The chemical problem at this site is that charged and hydrophobic groups sit side by side. Arginines, glutamates and an aspartate are mixed with leucines and other aliphatic residues across helices, strands and loops, so a binder has to cover nonpolar surface without stranding a charge. The target is a muconolactone isomerase domain-containing protein from Actinomycetota, and the binder is a nanobody.

The target sequence, which may be one domain of the protein: MEFLVLSERDLVNFSLADFEPYIPGETNTIRRLYGEGKVRNIWLRGDTRGVCFILEAQDAAEAQAIIDALPLAQAKMSSFQLIPLNPYGGFAQQQ

The starting nanobody: QVQLQESGGGLVQPGGSLRLSCAASGFTFSNYEMNWVRQAPGEGREWVSSIMLNGKKKYYADSVKGRFTIARDNVKNTLYLLMDSLKSDDTAVYYCARTNPYSAYGSLDFDSWGQGTQVTVSS

Predicted complex (target, then binder):
């Protein structure tokens, strides 16, 4: 099952410099998840400081566990929204 | 070629106001996060403010919050910094900078800079 993940940095409670020590670990974790087929596409958001990615997981509990293991999630320095996605049926259905 | 040119600097008394402009050319301005960075004499560069692509989300260093306003005009390809309640500590060269779109997540990495405009706050 696919999930849309939207993240945003907490720049109210943290400065940009506070994020620097976590960037290598965050990047390496995303690289590993991509190699495992769990992260499919990832983008930097243009509307706020954060990322948008497609996460492959069996269910919402697994998806949330993967998110919670991200370094910025563990540090509570970013917020995450998890949106379950269903296949778009309009291409295959005749009504 | 990416070009950024700042203007609007000058000498102002404490408590005064200035409006800085940065004319952008050579790239699709609306596709980039834009920034103001300043450098006081003998000091390193200090990030001042950032604005996201559509102009809605804005970020400020604590030292300027409530006094400075960043804005952009994506039709005129121009970045602005409205500076109010200026202090002597605001004396610096102010640079317009473009965020590297390929930078690591969460790093402030700038791939293009203007020449800078001098702001001097003295009585």
């Amino acid at each position: 099952m696919e999930f849309l993940v939207l993240s945003e940095r907490d720049l109210v409670n943290f400065s940009l410099a506070d994020f620097e020590p976590y960037i290598p670990g965050e990047t390496n974790t995303i690289r590993r998840l991509y190699g495992e087929g769990k992260v499919r596409n990832i983008w930097l958001r243009g509307d706020t400081r954060g990322v948008c990615f497609i996460l492959e997981a069996q269910d919402a509990a697994e998806a949330q566990a993967i998110i919670d293991a991200l370094p910025l999630a563990q540090a509570k320095m970013s917020s995450f929204q998890l949106i379950p996605l269903n296949p778009y049926g309009g291409f295959a259905q005749q009504q | 070629q990416v070009q950024l040119q700042e203007s609007g600097g000058g000498l102002v008394q404490p408590g005064g106001s200035l409006r800085l402009s940065c004319a952008a050319s050579g790239f699709t301005f609306s596709n980039y996060e834009m920034n103001w960075v300043r450098q006081a004499p003998g000091e390193g560069r200090e990030w001042v403010s950032s604005i996201m692509l559509n102009g809605k989300k804005k970020y400020y260093a604590d030292s300027v919050k409530g006094r400075f306003t960043i804005a952009r005009d994506n039709v005129k390809n121009t970045l602005y910094l409205l500076m109010d309640s200026l202090k002597s500590d605001d004396t610096a060269v102010y640079y317009c900078a473009r965020t590297n779109p390929y930078s690591a997540y969460g790093s402030l990495d700038f791939d293009s800079w203007g020449q800078g405009t001098q702001v001097t706050v003295s009585s």

None of these binders has been made or assayed, so structures and outcomes alike are predictions. Numbering runs sequentially along each chain and follows no antibody scheme.

In the starting model, the nanobody's CDR2 lies along the target loop from Gly46 to Arg49. Binder Glu33 forms a salt bridge with target Arg49, binder Ser50 hydrogen-bonds to the same arginine, and binder Lys57 pairs with target Glu8. CDR3 reaches the target's strands and helices, while the binder's framework Trp47 rests against target Leu16. This design is the current lead as we begin, and all changes are to the binder.

The first step combines Met52Phe with Tyr105Ile and is predicted to be severely damaging. In the current lead, Met52 in CDR2 lies against target Gly46, Asp47 and Thr48. Tyr105 in CDR3 touches target Arg9, Glu26, Leu44, Gly50, Val51 and Leu72, and hydrogen-bonds to Ser7 and, through its backbone, Arg9. Isoleucine lacks the reach and hydroxyl of tyrosine, but the variant cannot be placed reliably on the target, so its contacts are unknown.

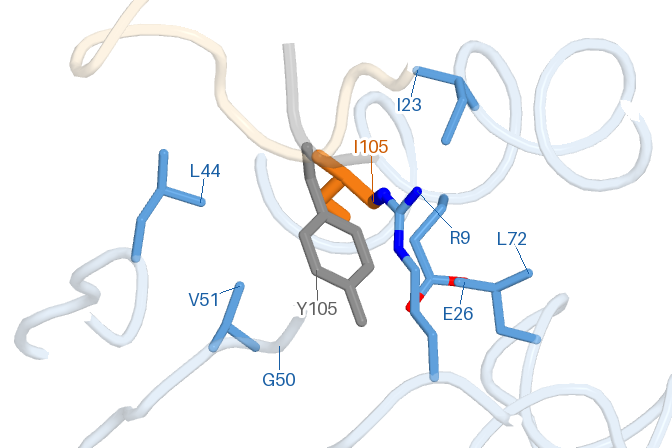
Tyr105Ile, with the old side chain in gray, the new one in orange and target residues including Arg9, Glu26 and Leu44 in blue. In every panel, a dashed line is a polar contact in that particular model; a bond that most other predictions lack is treated as absent in the text.

Pairing Met52Phe with Tyr105Val is also predicted to be very damaging. Again there is no trustworthy bound structure. Valine is shorter still than isoleucine and may leave the tyrosine's space unfilled, while a rigid phenyl ring may follow the target loop less easily than methionine. Either change could be responsible.

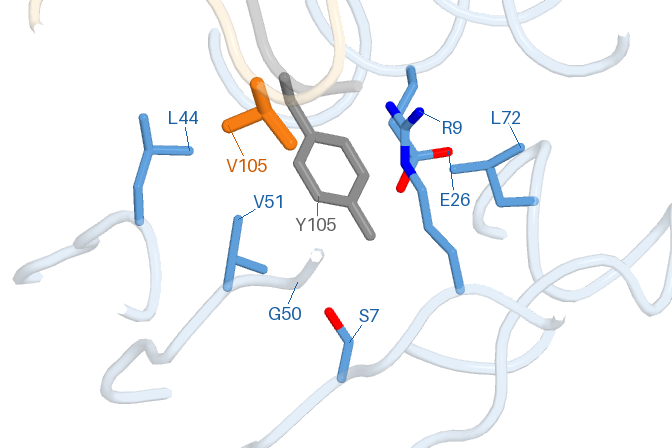
Tyr105Val among target residues including Ser7, Arg9 and Val51.

Met52Thr with Gly106Trp is predicted to be damaging, though less severely. Gly106 in CDR3 makes a backbone hydrogen bond to target Arg9, and a bulky indole might disturb the loop there. Threonine might also fall short of the surface that Met52 covers. The placement is too uncertain to check either idea.

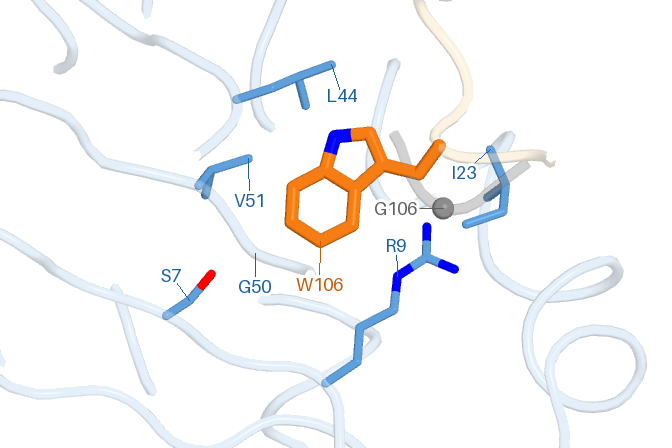
Gly106Trp near target Arg9, Ile23 and Leu44.

Next come Leu53His and Tyr59Leu, a strongly damaging combination in the prediction. In CDR2, Leu53 touches target Gly46 and shares a backbone-to-backbone hydrogen bond with it. Tyr59 lies against target Leu11 and Arg49 while hydrogen-bonding to Thr48 and the Arg49 backbone. A leucine side chain cannot make those bonds, a plausible cost, although no dependable model of the complex emerges.

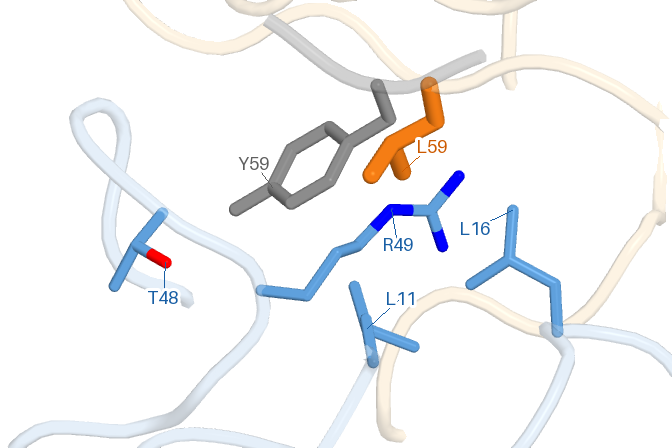
Tyr59Leu beside target Leu11, Thr48 and Arg49.

Met52Tyr plus Leu53Asn is likewise predicted to be severely damaging. Neighboring aliphatic side chains that cover the target around Gly46 give way to a phenol and a small amide. That may spoil the fit to the loop, but the variant has no convincing bound arrangement to inspect.

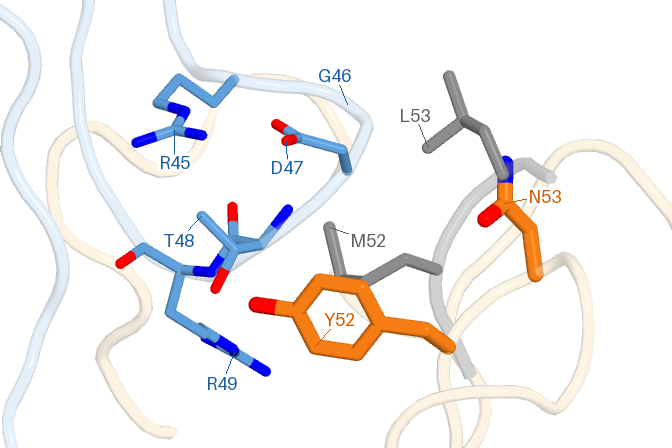
Met52Tyr and Leu53Asn along the target loop from Arg45 to Arg49.

The prediction for Tyr59His with Tyr105Thr is damaging. Each of these tyrosines combines broad ring contact with hydrogen bonding. The replacements are polar but shorter, so they probably cannot reach the same partners. Where this variant would sit remains unresolved.

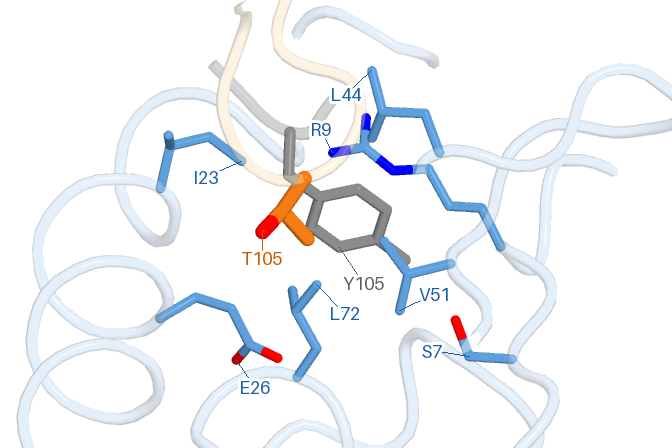
Tyr105Thr with target residues including Ser7, Arg9 and Glu26.

Leu53Trp and Pro101Arg together are predicted to be damaging. Trp53 hydrogen-bonds to the backbone of target Gly46 and extends to Asp47, while Arg101 in CDR3 only grazes target Leu44, as the proline does. Elsewhere, binder Met52 loses contact with Gly46, and binder Tyr105 loses its hydrogen bonds to target Ser7 and Arg9. The added bulk may be accommodated at the expense of existing contacts.

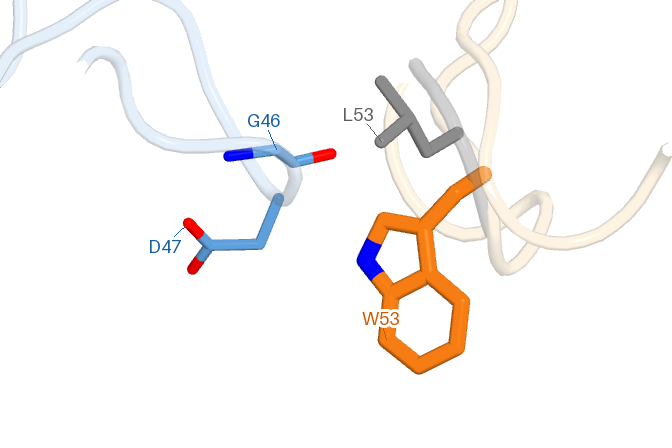
Leu53Trp beside target Gly46 and Asp47.

Gly106Asn with Leu108Tyr is predicted to be tolerated, leaving things essentially unchanged. Asn106 gives up the backbone hydrogen bond to target Arg9 and just brushes Glu20, and binder Tyr105 loses its bond to target Ser7. Tyr108 in CDR3 rests on target Leu16 as the leucine does. Those hydrogen bonds appear dispensable or compensated here, but with no gain, the starting design remains the current lead.

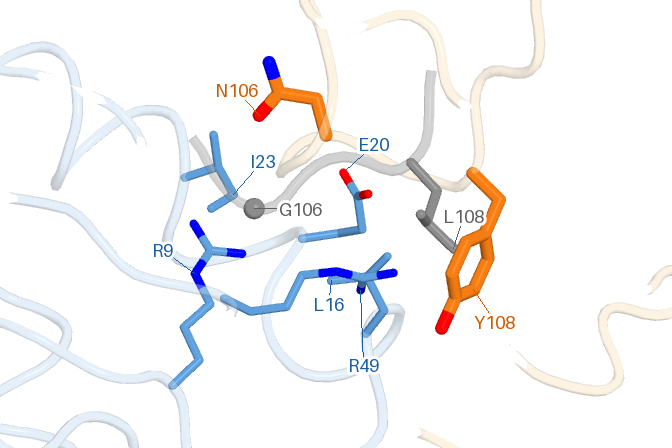
Leu108Tyr and Gly106Asn near target Arg9, Leu16 and Glu20.

Combining Tyr105Ile with Leu108Asp is predicted to be damaging. Ile105 retains only target Glu26 and Val51 from the tyrosine's wide footprint. Asp108 still touches target Leu16 but brings a negative charge close to target Glu20. Reduced packing and charge repulsion are both reasonable explanations, and this step does not separate them.

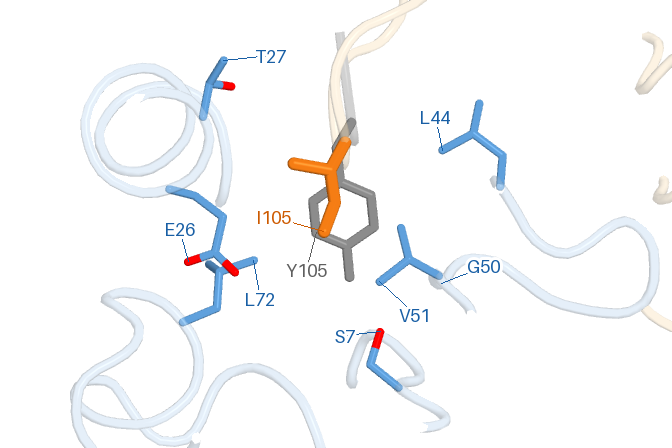
Tyr105Ile among target residues including Glu26, Leu44 and Val51.

Pro101Asn with Ser103Arg is predicted to be advantageous. Asn101 stays at the fringe of target Leu44, whereas Arg103, also in CDR3, lies against that leucine, which the serine scarcely reaches. Arginine's long aliphatic stem may supply the contact, and removing proline may let the loop adjust. The gain comes even though binder Tyr105 loses its hydrogen bonds to target Ser7 and Arg9. Both changes enter the current lead.

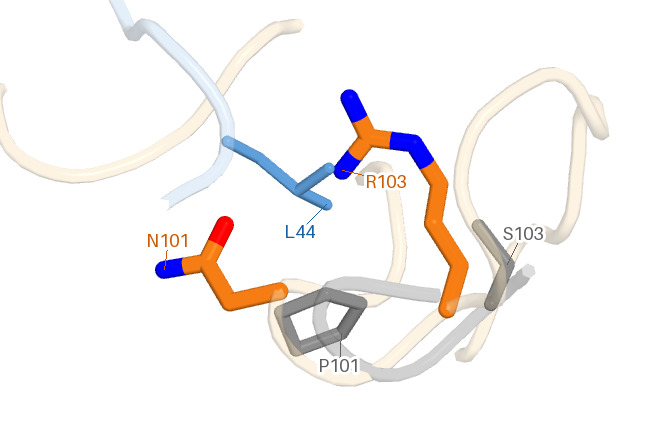
Ser103Arg and Pro101Asn beside target Leu44.

Against that lead, Leu53His plus Tyr59Thr is predicted to be severely damaging. His53 still touches target Gly46 and hydrogen-bonds to its backbone. Thr59, however, keeps only target Leu11, giving up Thr48 and Arg49. Binder Ser50 also loses its bond to Arg49, and binder Arg103 now sits near that like charge. The contacts point toward position 59 and a poorer environment for Arg49, without clearing the histidine.

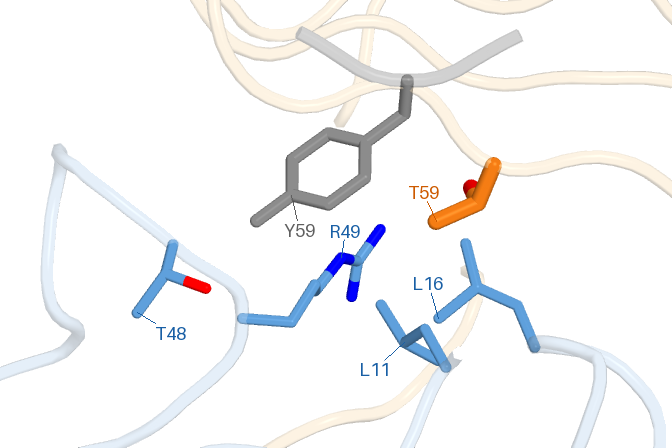
Tyr59Thr near target Leu11, Thr48 and Arg49.

Changing adjacent residues, Tyr105Leu and Gly106Phe, is predicted to be advantageous. In the current lead, Tyr105 contacts target Leu44, Gly50, Val51 and Leu72. Leu105 instead meets Ile23 and Glu26 on a target helix and regains the backbone hydrogen bond to Arg9. Phe106 trades the glycine's backbone bond for packing against target Arg9, Leu44, Arg45, Arg49 and Gly50. The new ring takes over part of the tyrosine's surface, which may explain why losing the tyrosine is acceptable here. The pair is carried forward.

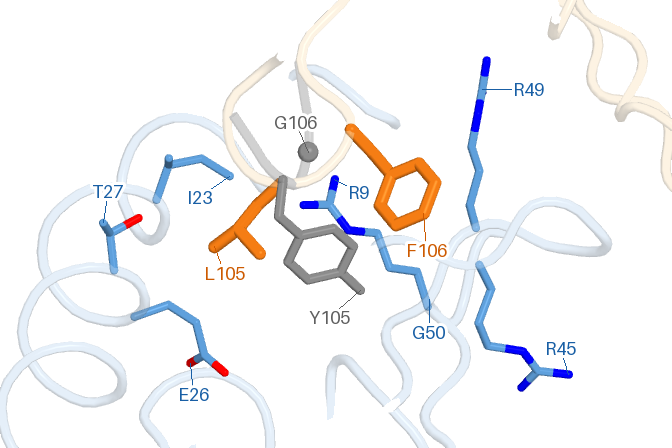
Tyr105Leu and Gly106Phe with target residues including Arg9, Ile23, Glu26 and Arg49.

Leu53Trp with Arg103Asp is predicted to be highly damaging. Trp53 preserves the leucine's interactions with target Gly46, but Asp103 leaves target Leu44 and finds no stable partner, and the nanobody shifts on the target. A short carboxylate is probably a poor substitute for arginine's stem beside a leucine, although the tryptophan may contribute too.

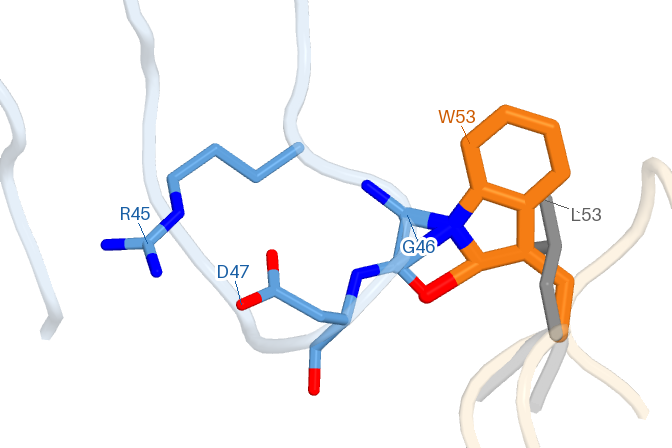
Leu53Trp near target Arg45, Gly46 and Asp47.

For Tyr59Pro with Leu108Phe, the predicted effect is severely damaging. Pro59 holds only target Leu11, while Phe108 touches target Leu16 and Ala17. The binder moves, its Ser50 losing target Arg49 and its Met52 losing Gly46 and Asp47. New hydrogen bonds, from the backbones of binder Ala104 and Phe106 to Arg49 and from binder Ser107 to target Arg9, do not compensate. Proline removes the phenol and may also distort the binder's backbone.

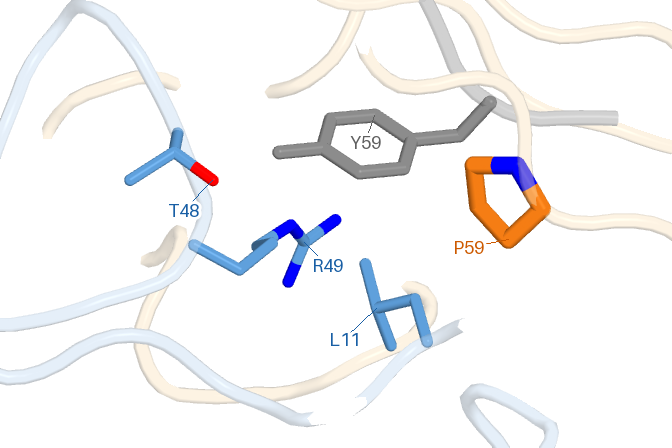
Tyr59Pro beside target Leu11, Thr48 and Arg49.

Ala104Gly together with Ser107Leu is predicted to be advantageous. Neither original CDR3 residue has a persistent target contact. Leu107 now lies against target Arg9 and Arg49, Gly104 skims target Leu44, and binder Leu105 gains target Thr27. Arginines offer nonpolar surface as well as charge, and leucine plausibly exploits it, perhaps helped by glycine's flexibility. Both changes join the current lead.

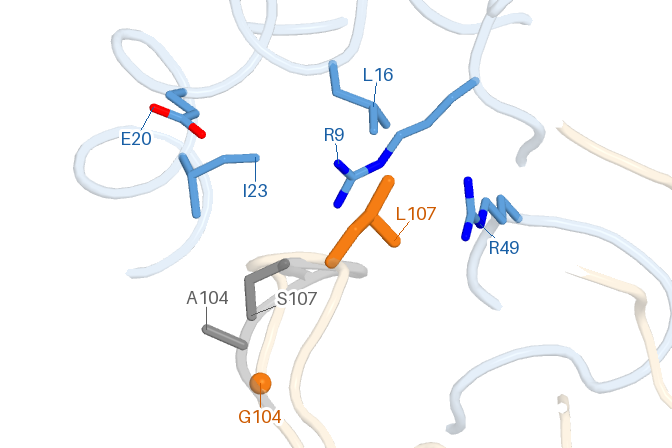
Ser107Leu and Ala104Gly with target residues including Arg9 and Arg49.

Asn31Ser with Leu105Tyr is predicted to be damaging. Position 31 in CDR1 has no lasting target contact with either side chain. The restored Tyr105 keeps the backbone bond to target Arg9 and the contacts with Ile23 and Glu26, loses Thr27, and adds Ile30, Ile42 and Val51. These contacts do not readily explain the decline, and the current lead keeps Asn31 and Leu105.

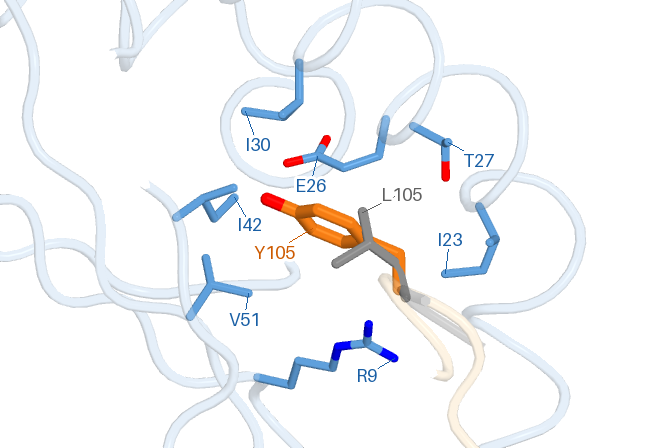
Leu105Tyr among target residues including Ile23, Thr27, Ile30 and Ile42.

Introducing Leu107Trp and Leu108Trp is predicted to be damaging as well. Trp107 keeps target Arg9 and Arg49 and adds Leu16, which Trp108 also contacts, as Leu108 does. Meanwhile binder Leu105 loses target Thr27, suggesting that adjacent indoles nudge the loop out of its preferred fit.

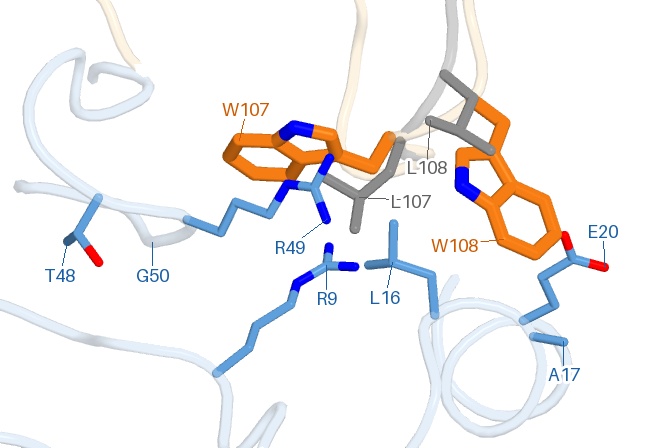
Leu107Trp and Leu108Trp near target Arg9, Leu16 and Arg49.

Tyr59Phe with Leu107Phe comes out as damaging in the prediction. Phe59 keeps the ring contacts with target Leu11 and Arg49 but, lacking a hydroxyl, loses the hydrogen bonds to Thr48 and the Arg49 backbone. Phe107 adds target Leu16 and Leu44 to the leucine's contacts. The missing hydroxyl is a likely cost, though extra bulk at 107 could also matter.

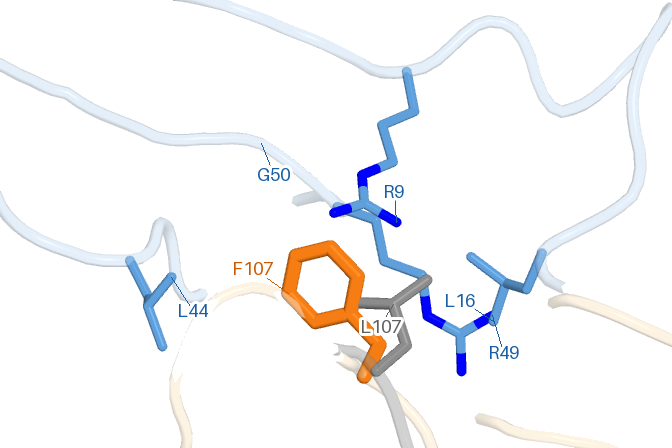
Leu107Phe with target residues including Arg9, Leu16, Leu44 and Arg49.

The best design overall carries Pro101Asn, Ser103Arg, Ala104Gly, Tyr105Leu, Gly106Phe and Ser107Leu. It is predicted to be far better than the start, with a confidently modelled interface.

Its sequence: QVQLQESGGGLVQPGGSLRLSCAASGFTFSNYEMNWVRQAPGEGREWVSSIMLNGKKKYYADSVKGRFTIARDNVKNTLYLLMDSLKSDDTAVYYCARTNNYRGLFLLDFDSWGQGTQVTVSS

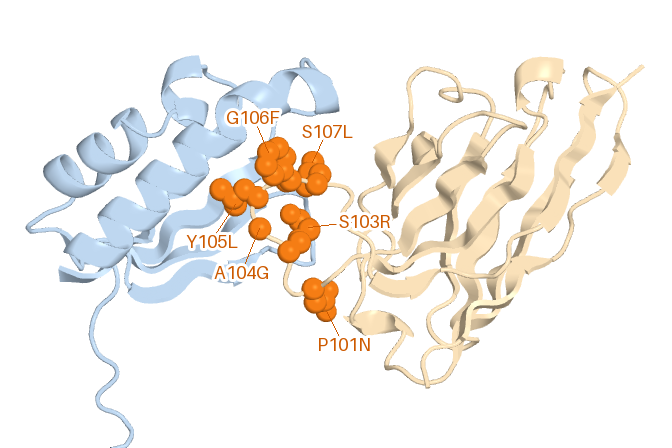
The whole final complex, with the target in pale blue, the binder in pale orange and the side chains that differ from the start as orange spheres.

For this target, the predictions favor keeping the polar network around target Arg49, made by binder Glu33, Ser50 and Tyr59, along with the salt bridge from binder Lys57 to target Glu8. Of these, only Tyr59 is varied, and every design replacing it fares worse, consistent with a need for both ring and hydroxyl. The same pattern favors aliphatic Met52 and Leu53 against the target's Gly46 loop. Since all changes come in pairs, these individual preferences are inferences.

In CDR3, the predictions favor well-fitted packing: a long Arg103 against target Leu44, accompanied by Asn101 and Gly104; Leu105 against target Ile23, Glu26 and Thr27; and Leu107 against target Arg9 and Arg49. An aromatic Phe106 is favored alongside Leu105, though its location is less settled, since the final model puts it against target Glu20, Ile23 and Pro24, unlike the model in which it first appears. Binder Trp47 and Leu108 cover target Leu16, with tyrosine tolerated at 108 in the pairing tried.

The predictions disfavor the combinations that put aspartate at 103 or 108, shrink 105 without a ring at 106, or place aromatics at 52, 53 or 107. Wherever a larger side chain reaches more of this target, check what the rest of the interface gives up to accommodate it.